# Tuning a nanobody against a bacterial phosphatase domain protein

A phenylalanine stood out at this site, an aromatic ring on a helical surface otherwise made largely of alanines and charged side chains. The target was a bacterial phosphotyrosine protein phosphatase I domain-containing protein, and the binder was a nanobody (VHH). All structures here were modelled, and every binding outcome is a prediction drawn from those models rather than a measurement.

Target sequence: MNINFKKKKRILILCTGNSCRSQMAEGFFKKYKKDWEIKSAGIYPVALNSLAVRVMAAKGIDISGQKSKSVKKFISQSFDYVITVCDNAKESCPLFPGKAEYIHWDIEDPALVEGGTEFKFEKFMEVRNDIEKNILNFLKGIKD

Starting nanobody: EVQLVESGGGLVQAGGSLRLSCVASGITSDSLMMAWYRQPPGNERDWVATIMFSYTDYADSVKGRFTVSRDNAKNTLYLQMNSLEPEDTATYYCWDFDNLIWGQGTLVTVSS

The two are predicted to dock like this:
């Protein structure tokens, strides 16, 4: 029987604001890997975006209690994986202690889209789905 | 005051069908996004289905068997449940994300 030492991974998802993409990613990781330690952070943190909360809730995932937080909170911690989701986060990503694998996903910022409520919701859903696809592909690669 | 009242629950044989209704009264703001949740006996409340605009989504366990819909003229949310299984036994609740209210629930019991 496997013991706990191989079951737990520590993941940091980093974007610029920690308001949309990294928060949605945190939600999906927690759904799919309940035993892992999942953190998200921003280079320049901004409040959790309400459309991100709504599109995640539309798939039954409640992220309303998640907090936007600075990457500085984590600079003394080690992670198994550090995932950046925008070019600014990739360029500004600090080096963490230990032997983290650094991964980049180029994900469109849905908060920059202009338009009516339904159009913005659709863009947030598209980005949400893209994030989930990246996570599922990542998790499949680890199991191999 | 805003209220959500579910109905249509009951006892049904496995393989059967039920249609749940959730009637909203006293609504003072638009209900853009609504959902069904269920609470199996002795368990936590689980998400079942969501409707917002023309968009719907479903928990994996009910996809292809359940259909959420609504009639805005009647302020009513529906859940059509087909091919019911004993694991579908639960109290079903409607939730209004815009008015932030739960219904009081309707019990569905699926016997084998």
């Amino acid at each position: 029987m496997n013991i706990n030492f191989k079951k737990k991974k520590r993941i940091l998802i980093l974007c610029t604001g920690n308001s949309c993409r990294s928060q949605m990613a945190e939600g999906f990781f927690k759904k799919y890997k309940k035993d892992w330690e999942i953190k998200s952070a921003g280079i320049y943190p901004v409040a959790l975006n309400s459309l991100a909360v709504r599109v995640m809730a539309a798939k039954g995932i409640d992220i309303s209690g998640q907090k936007s937080k600075s990457v500085k909170k984590f600079i003394s911690q080690s992670f198994d994986y550090v995932i950046t989701v925008c070019d600014n986060a990739k360029e500004s990503c600090p080096l963490f202690p230990g032997k983290a694998e650094y991964i980049h996903w180029d994900i469109e910022d849905p908060a920059l889209v202009e338009g009516g409520t339904e159009f913005k919701f659709e863009k947030f859903m598209e980005v949400r789905n893209d994030i989930e696809k990246n996570i599922l592909n990542f998790l499949k690669g680890i199991k191999d | 005051e805003v209220q959500l009242v579910e109905s249509g629950g009951g006892l049904v044989q496995a393989g059967g069908s039920l249609r749940l209704s959730c009637v909203a009264s006293g609504i003072t703001s638009d209900s853009l996004m609504m959902a069904w949740y269920r609470q199996p006996p002795g368990n936590e409340r689980d998400w079942v289905a969501t409707i917002m605009f023309s968009y719907t989504d479903y928990a994996d366990s009910v996809k292809g068997r359940f259909t959420v819909s609504r009639d805005n003229a009647k302020n009513t949310l529906y859940l059509q449940m087909n091919s019911l299984e004993p694991e579908d036994t639960a109290t079903y609740y409607c939730w209004d994300f815009d008015n932030l209210i739960w219904g009081q629930g309707t019990l569905v019991t699926v016997s084998s």

Numbering runs sequentially along each chain and does not follow an antibody scheme. The target's phenylalanine, Phe121, shared a helical stretch with Thr117, Glu118, Glu122, Met125 and Arg128. A second stretch supplied Arg54, Ala57, Ala58 and Lys59, followed by Gly60 in a loop.

In the starting model, the nanobody's Met33 in CDR1 lay against target Arg54, Ala57 and Ala58, while its framework Trp47 covered Ala58, Lys59 and Gly60. CDR2 reached across both stretches, and CDR3 met the target at Arg54 and Ala57. Each variant was made from the incumbent, meaning the best design so far, and compared with it.

## T50I

In the T50I variant, the predicted interaction with the target was greatly weakened. The nanobody's Thr50, in CDR2, had rested against target Ala58, but with isoleucine there was no reliable model of the complex. Isoleucine keeps threonine's branched shape while replacing the hydroxyl with a larger, nonpolar group, so either crowding or the loss of polarity could have been responsible. The starting design remained the incumbent.

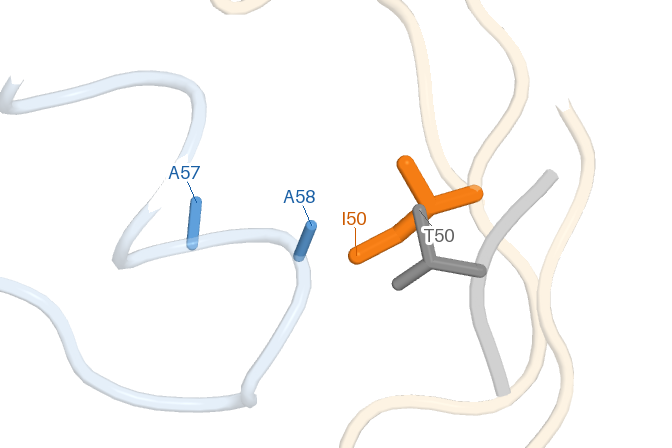
T50I near target Ala57 and Ala58, with the old side chain in gray, the new one in orange and the target's residues in blue. Throughout, dashed lines are the polar contacts of just the one model drawn; some don't hold up in repeat predictions, and the text doesn't count them.

## S54R

In terms of predicted binding, S54R was an improvement over the incumbent. The nanobody's Ser54, in CDR2, had only grazed target Glu118, whereas arginine formed a salt bridge with it. Elsewhere, the nanobody's Asp57 gained packing against target Lys59. A long, positively charged side chain suits this acidic edge of the site, and the new ion pair was the likeliest source of the gain. S54R was carried forward.

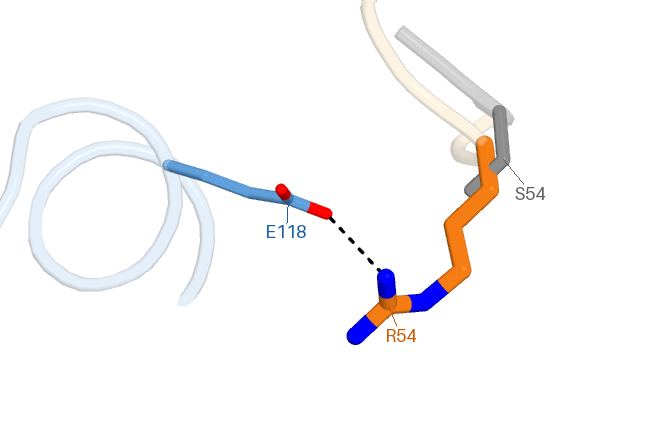
S54R beside target Glu118.

## D98E

With D98E, the nanobody's computed affinity fell sharply. Asp98, in CDR3, had formed a salt bridge with the target's own Arg54, and glutamate kept that bridge. What disappeared was the packing of the nanobody's Met33 against the same arginine. The extra methylene may have forced the ion pair into a geometry that disturbed its neighbours, so preserving the charge was not enough. Asp98 stayed.

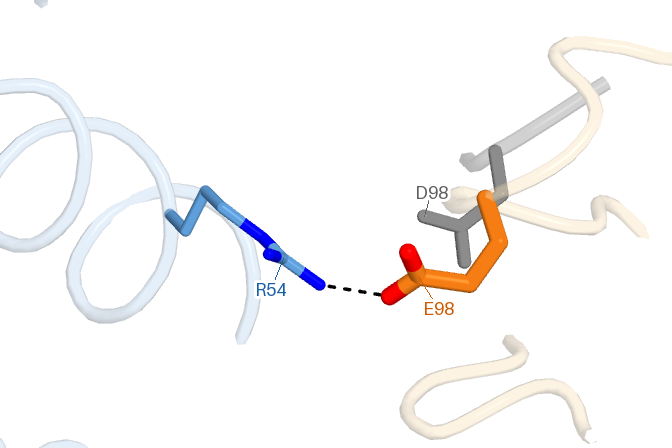
D98E beside target Arg54.

## D57S

The modelled outcome of D57S for engagement of the target was essentially no change. In the incumbent, Asp57 of CDR2 lay against target Lys59 and formed a salt bridge with target Arg128. Serine gave up both and hydrogen-bonded to the backbone of target Ala58, while the nanobody's Thr50 lost the hydrogen bond it had been making to that backbone. The new bond may have partly offset the losses, and the aspartate's salt bridge seemed dispensable. The mutation was not kept.

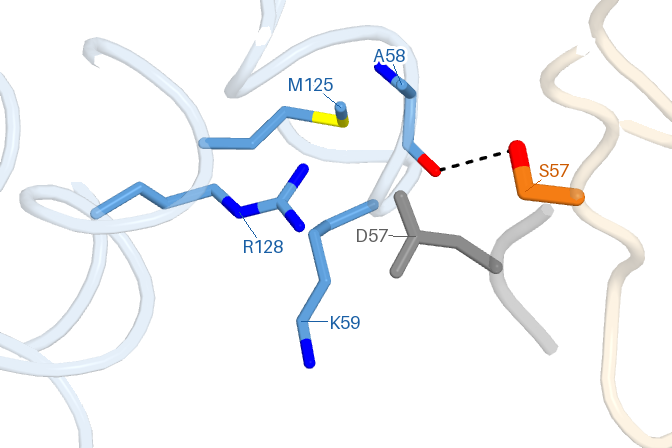
D57S among target Ala58, Lys59, Met125 and Arg128.

## T50I on the S54R background

When T50I was added to the S54R design, the interaction was predicted to be much weaker. In this incumbent, the nanobody's Thr50 both touched target Ala58 and hydrogen-bonded to its backbone. Isoleucine cannot make that side-chain bond, and once again the complex could not be modelled with confidence. Since D57S had lost the same bond at little cost, the added bulk probably mattered too. Thr50 was retained.

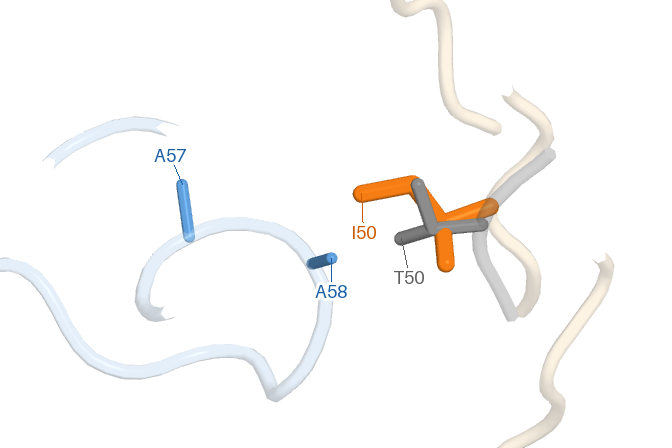
T50I on the S54R background, near target Ala57 and Ala58.

## D57F

For predicted binding, D57F was neither a gain nor a loss relative to the incumbent. The nanobody's aspartate contacts with target Lys59 and Arg128 gave way to a phenyl ring lying against target Ala58, Phe121 and Met125. Those are suitable partners for an aromatic side chain, but the nanobody's Thr50 lost both its packing and its hydrogen bond at Ala58. The ring appeared to trade one set of contacts for another, and Asp57 stayed in place.

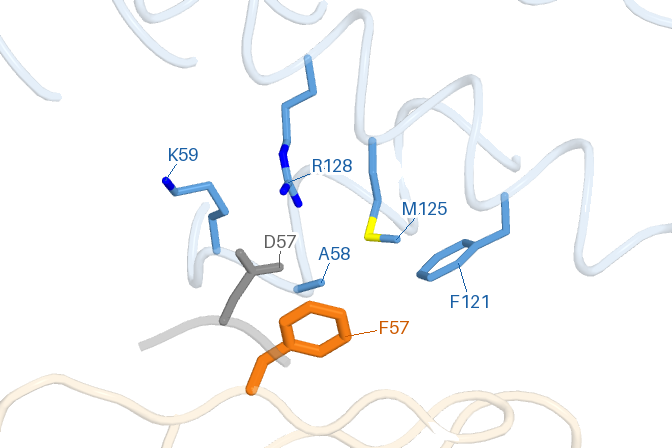
D57F among target Ala58, Lys59, Phe121, Met125 and Arg128.

## M52S

M52S brought a steep drop in expected affinity. The nanobody's Met52, in CDR2, had sat against the ring of target Phe121, and the serine variant gave no dependable binding arrangement. Serine is short and polar, with little surface to offer an aromatic ring, so the likely problem was the loss of nonpolar cover over Phe121. The incumbent was unchanged.

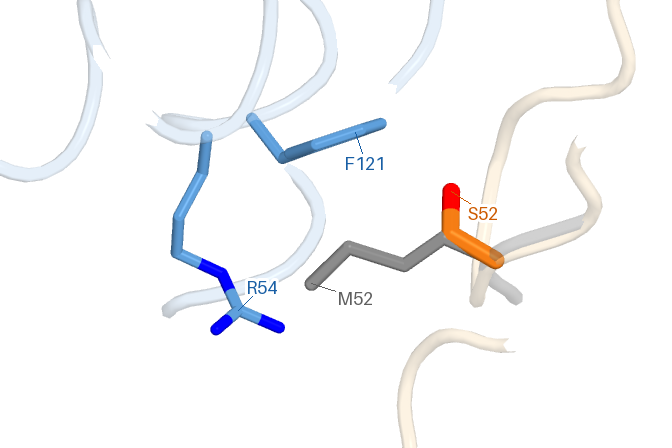
M52S laid onto the earlier design's pose, with target Arg54 and Phe121.

## D98S

The computed outcome of D98S was a heavy loss of target engagement. Serine removed the negative charge with which the nanobody's Asp98 had paired with target Arg54, and the placement of the nanobody became uncertain. Taken with D98E, this suggested that the position needed both a carboxylate and the short reach of aspartate. The mutation was discarded.

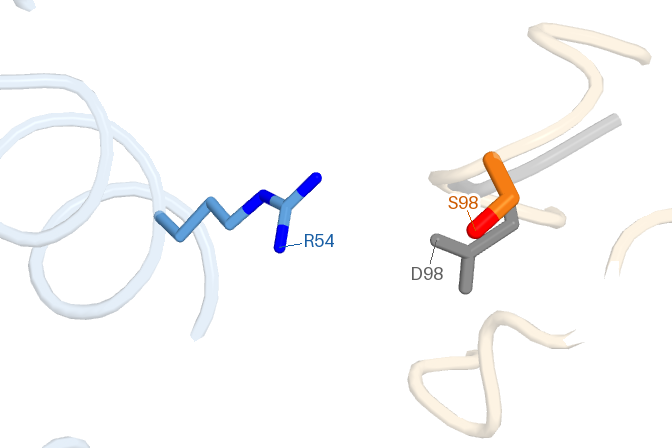
D98S beside target Arg54.

## D57E

In the D57E variant, the modelled interaction with the target was strengthened. Glutamate kept what the nanobody's Asp57 had offered, namely packing against target Lys59 and a salt bridge with target Arg128, and it added packing against target Ala58. Unlike serine and phenylalanine, it gained a contact without costing Thr50 any of its own, which may explain the benefit.

The same one-carbon extension had been predicted to do serious harm at nanobody position 98, so how conservative a swap is depends on its surroundings. The design carrying S54R+D57E became the incumbent.

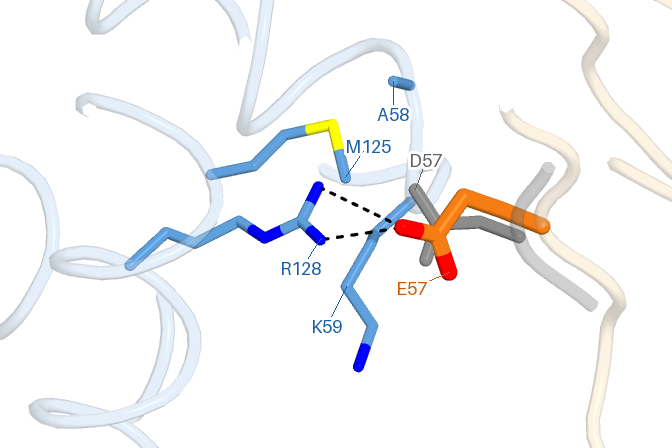
D57E among target Ala58, Lys59, Met125 and Arg128.

## Y55H

As far as predicted binding went, Y55H was about level with the incumbent. The nanobody's Tyr55, in CDR2, lay against target Phe121, Glu122 and Met125 and hydrogen-bonded to Glu122. Histidine reproduced all of these contacts. Both side chains combine a flat ring with a hydrogen-bonding group, which seemed to be what this mixed nonpolar and acidic patch required. With no clear gain, Tyr55 was kept.

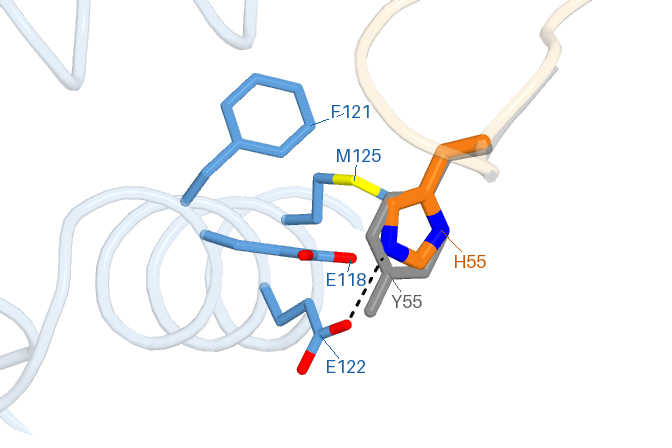
Y55H facing target Glu118, Phe121, Glu122 and Met125.

## Y55T

With Y55T, the nanobody's predicted affinity fell. Threonine still touched target Met125, but it lost the tyrosine's packing against Phe121 and Glu122, along with the hydrogen bond to Glu122. Although threonine also carries a hydroxyl, it was probably too short to span the patch as the rings had done. The incumbent stood.

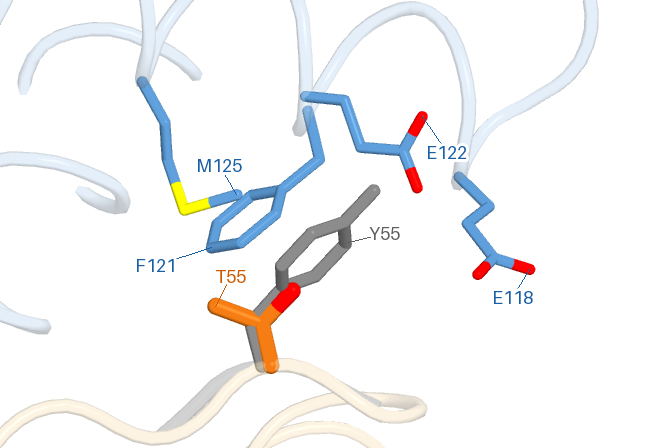
Y55T facing target Glu118, Phe121, Glu122 and Met125.

## Y55E

For engagement of the target, Y55E was computed to be a large loss. Like threonine, glutamate retained only the packing against target Met125. It also placed a negative charge close to target Glu122, where the nanobody's tyrosine had made a hydrogen bond. Repulsion on top of the missing ring would account for a larger setback than with Y55T. This mutation was dropped as well.

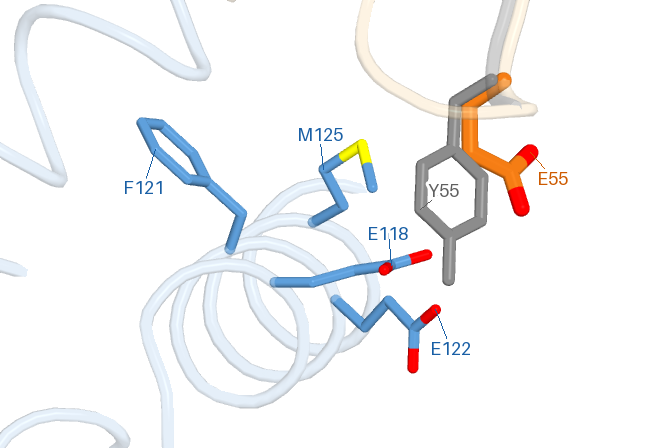
Y55E facing target Glu118, Phe121, Glu122 and Met125.

## T50L

In the T50L variant, the interaction was predicted to be severely weakened. The nanobody's Thr50 had supplied close packing and a backbone hydrogen bond at target Ala58, and leucine left no trustworthy model of the complex. Leucine branches farther from the backbone than isoleucine does, yet it fared similarly. That pointed to what the two share, greater bulk and no hydroxyl, although these variants could not separate the two effects. Threonine stayed.

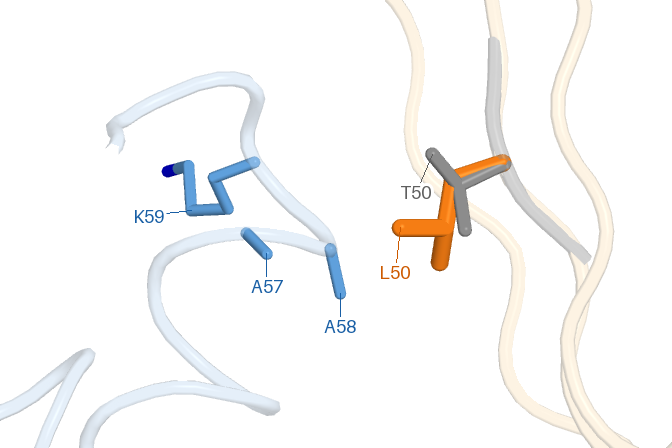
T50L laid onto the earlier design's pose, with target Ala57, Ala58 and Lys59.

## F97I

In terms of modelled binding, F97I was a long step backward from the incumbent. The nanobody's Phe97, in CDR3, had rested on target Ala57, which isoleucine scarcely reached. Across the interface, the nanobody's Glu57 lost its packing against target Ala58 and Lys59, while its Met52 picked up a contact with target Met125. An alanine projects very little, so a broad ring may have been needed to meet it and hold the rest of the nanobody in position. Phe97 was retained.

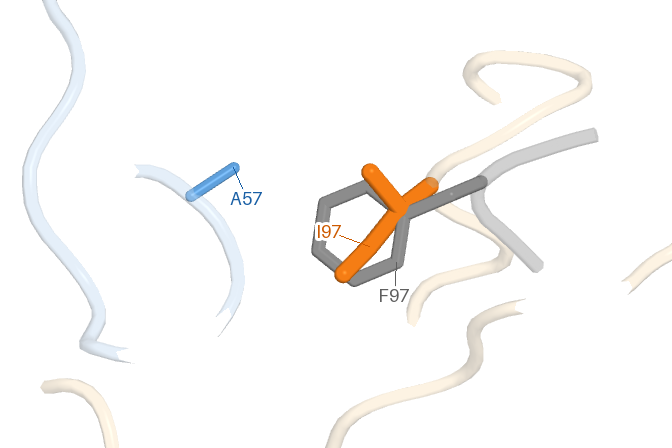
F97I beside target Ala57.

## D98R

D98R sent the expected affinity down sharply. Reversing the charge abolished the salt bridge from nanobody position 98 to target Arg54. The new arginine lay against target Thr117 instead, and the whole nanobody shifted. Its Met33 came away from target Arg54 and Ala58, and its own Arg54 lost the bridge to target Glu118.

New packing of nanobody Met52 on target Met125, and of nanobody Phe97 on target Ala58, did not make up for this. The lost ion pair, perhaps compounded by repulsion between arginines, plausibly drove the shift. Asp98 remained.

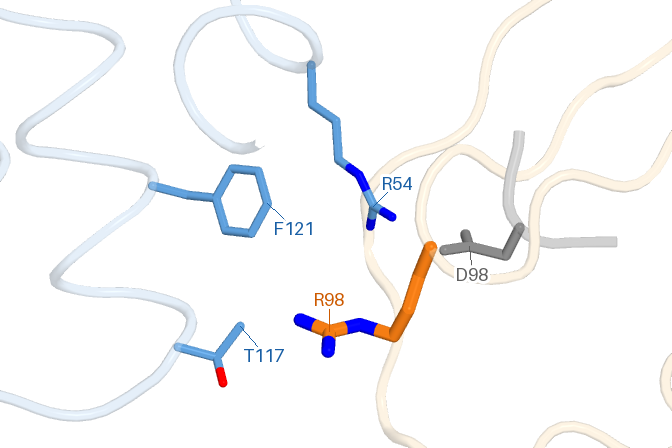
D98R with target Arg54, Thr117 and Phe121.

## M52V

The predicted outcome of M52V for engagement of the target was an improvement. Valine lay against target Phe121 just as the nanobody's methionine had, so the contacts alone did not explain the gain. A compact, less flexible side chain may have fitted the ring more neatly while keeping the nonpolar character that serine lacked. M52V was carried forward.

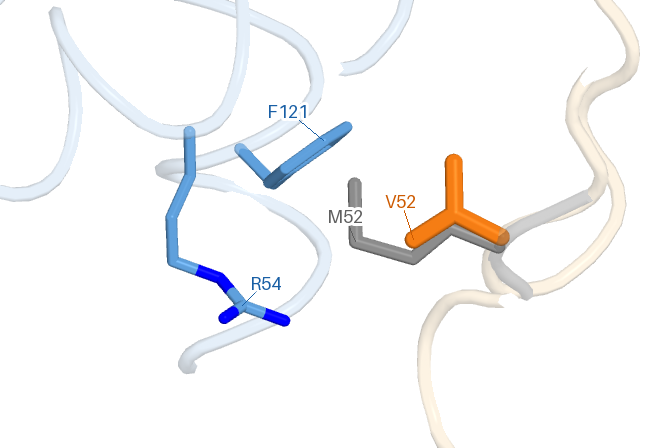
M52V with target Arg54 and Phe121.

## The resulting design

The best design overall carried M52V+S54R+D57E, all in CDR2. It was predicted to bind far better than the starting nanobody, and its interface was modelled with confidence.

Final nanobody: EVQLVESGGGLVQAGGSLRLSCVASGITSDSLMMAWYRQPPGNERDWVATIVFRYTEYADSVKGRFTVSRDNAKNTLYLQMNSLEPEDTATYYCWDFDNLIWGQGTLVTVSS

In this model, the nanobody's Arg54 formed salt bridges with both Glu118 and Glu122 of the target. Its Met33, Val52 and Phe53 gathered around target Phe121, while its Tyr55 lay against Glu122 and Met125 and kept the hydrogen bond to Glu122.

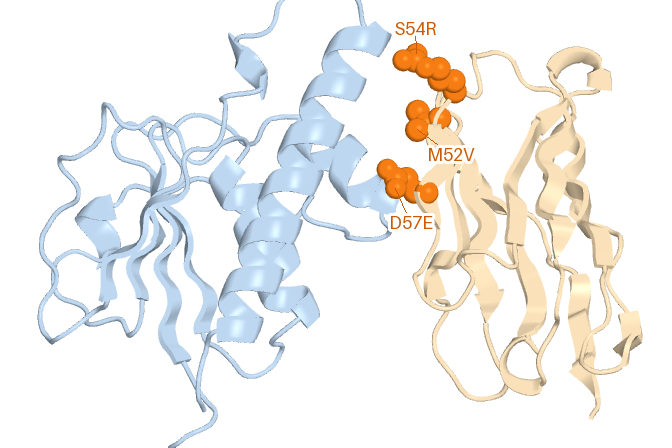
The whole final complex, with the target in pale blue, the nanobody in pale orange and the side chains that differ from the start as orange spheres.

## What this target wants from a binder

The predictions favored a nonpolar centre bordered by complementary charges. Over target Phe121, they preferred a compact hydrophobic side chain at binder position 52. On the target's alanines, they favored a small hydroxyl-bearing threonine at binder position 50, against Ala58, and a broad phenylalanine at 97, against Ala57. Binder position 55 did best with a ring able to hydrogen-bond to target Glu122, either tyrosine or histidine. The binder's Met33, Trp47 and Phe53 also contributed packing but were never varied.

Around that centre, the models favored arginine at binder position 54 for the target's Glu118 and Glu122, and specifically aspartate at 98 for the target's Arg54. Binder position 57 was more forgiving, though glutamate did best, reaching target Arg128 while lying against Ala58 and Lys59.

The predictions argued against larger aliphatic residues at binder position 50, a small polar one at 52, a short or acidic one at 55, and trading the ring at 97 for isoleucine. At 98, they disfavored lengthening the acid as well as removing or reversing its charge.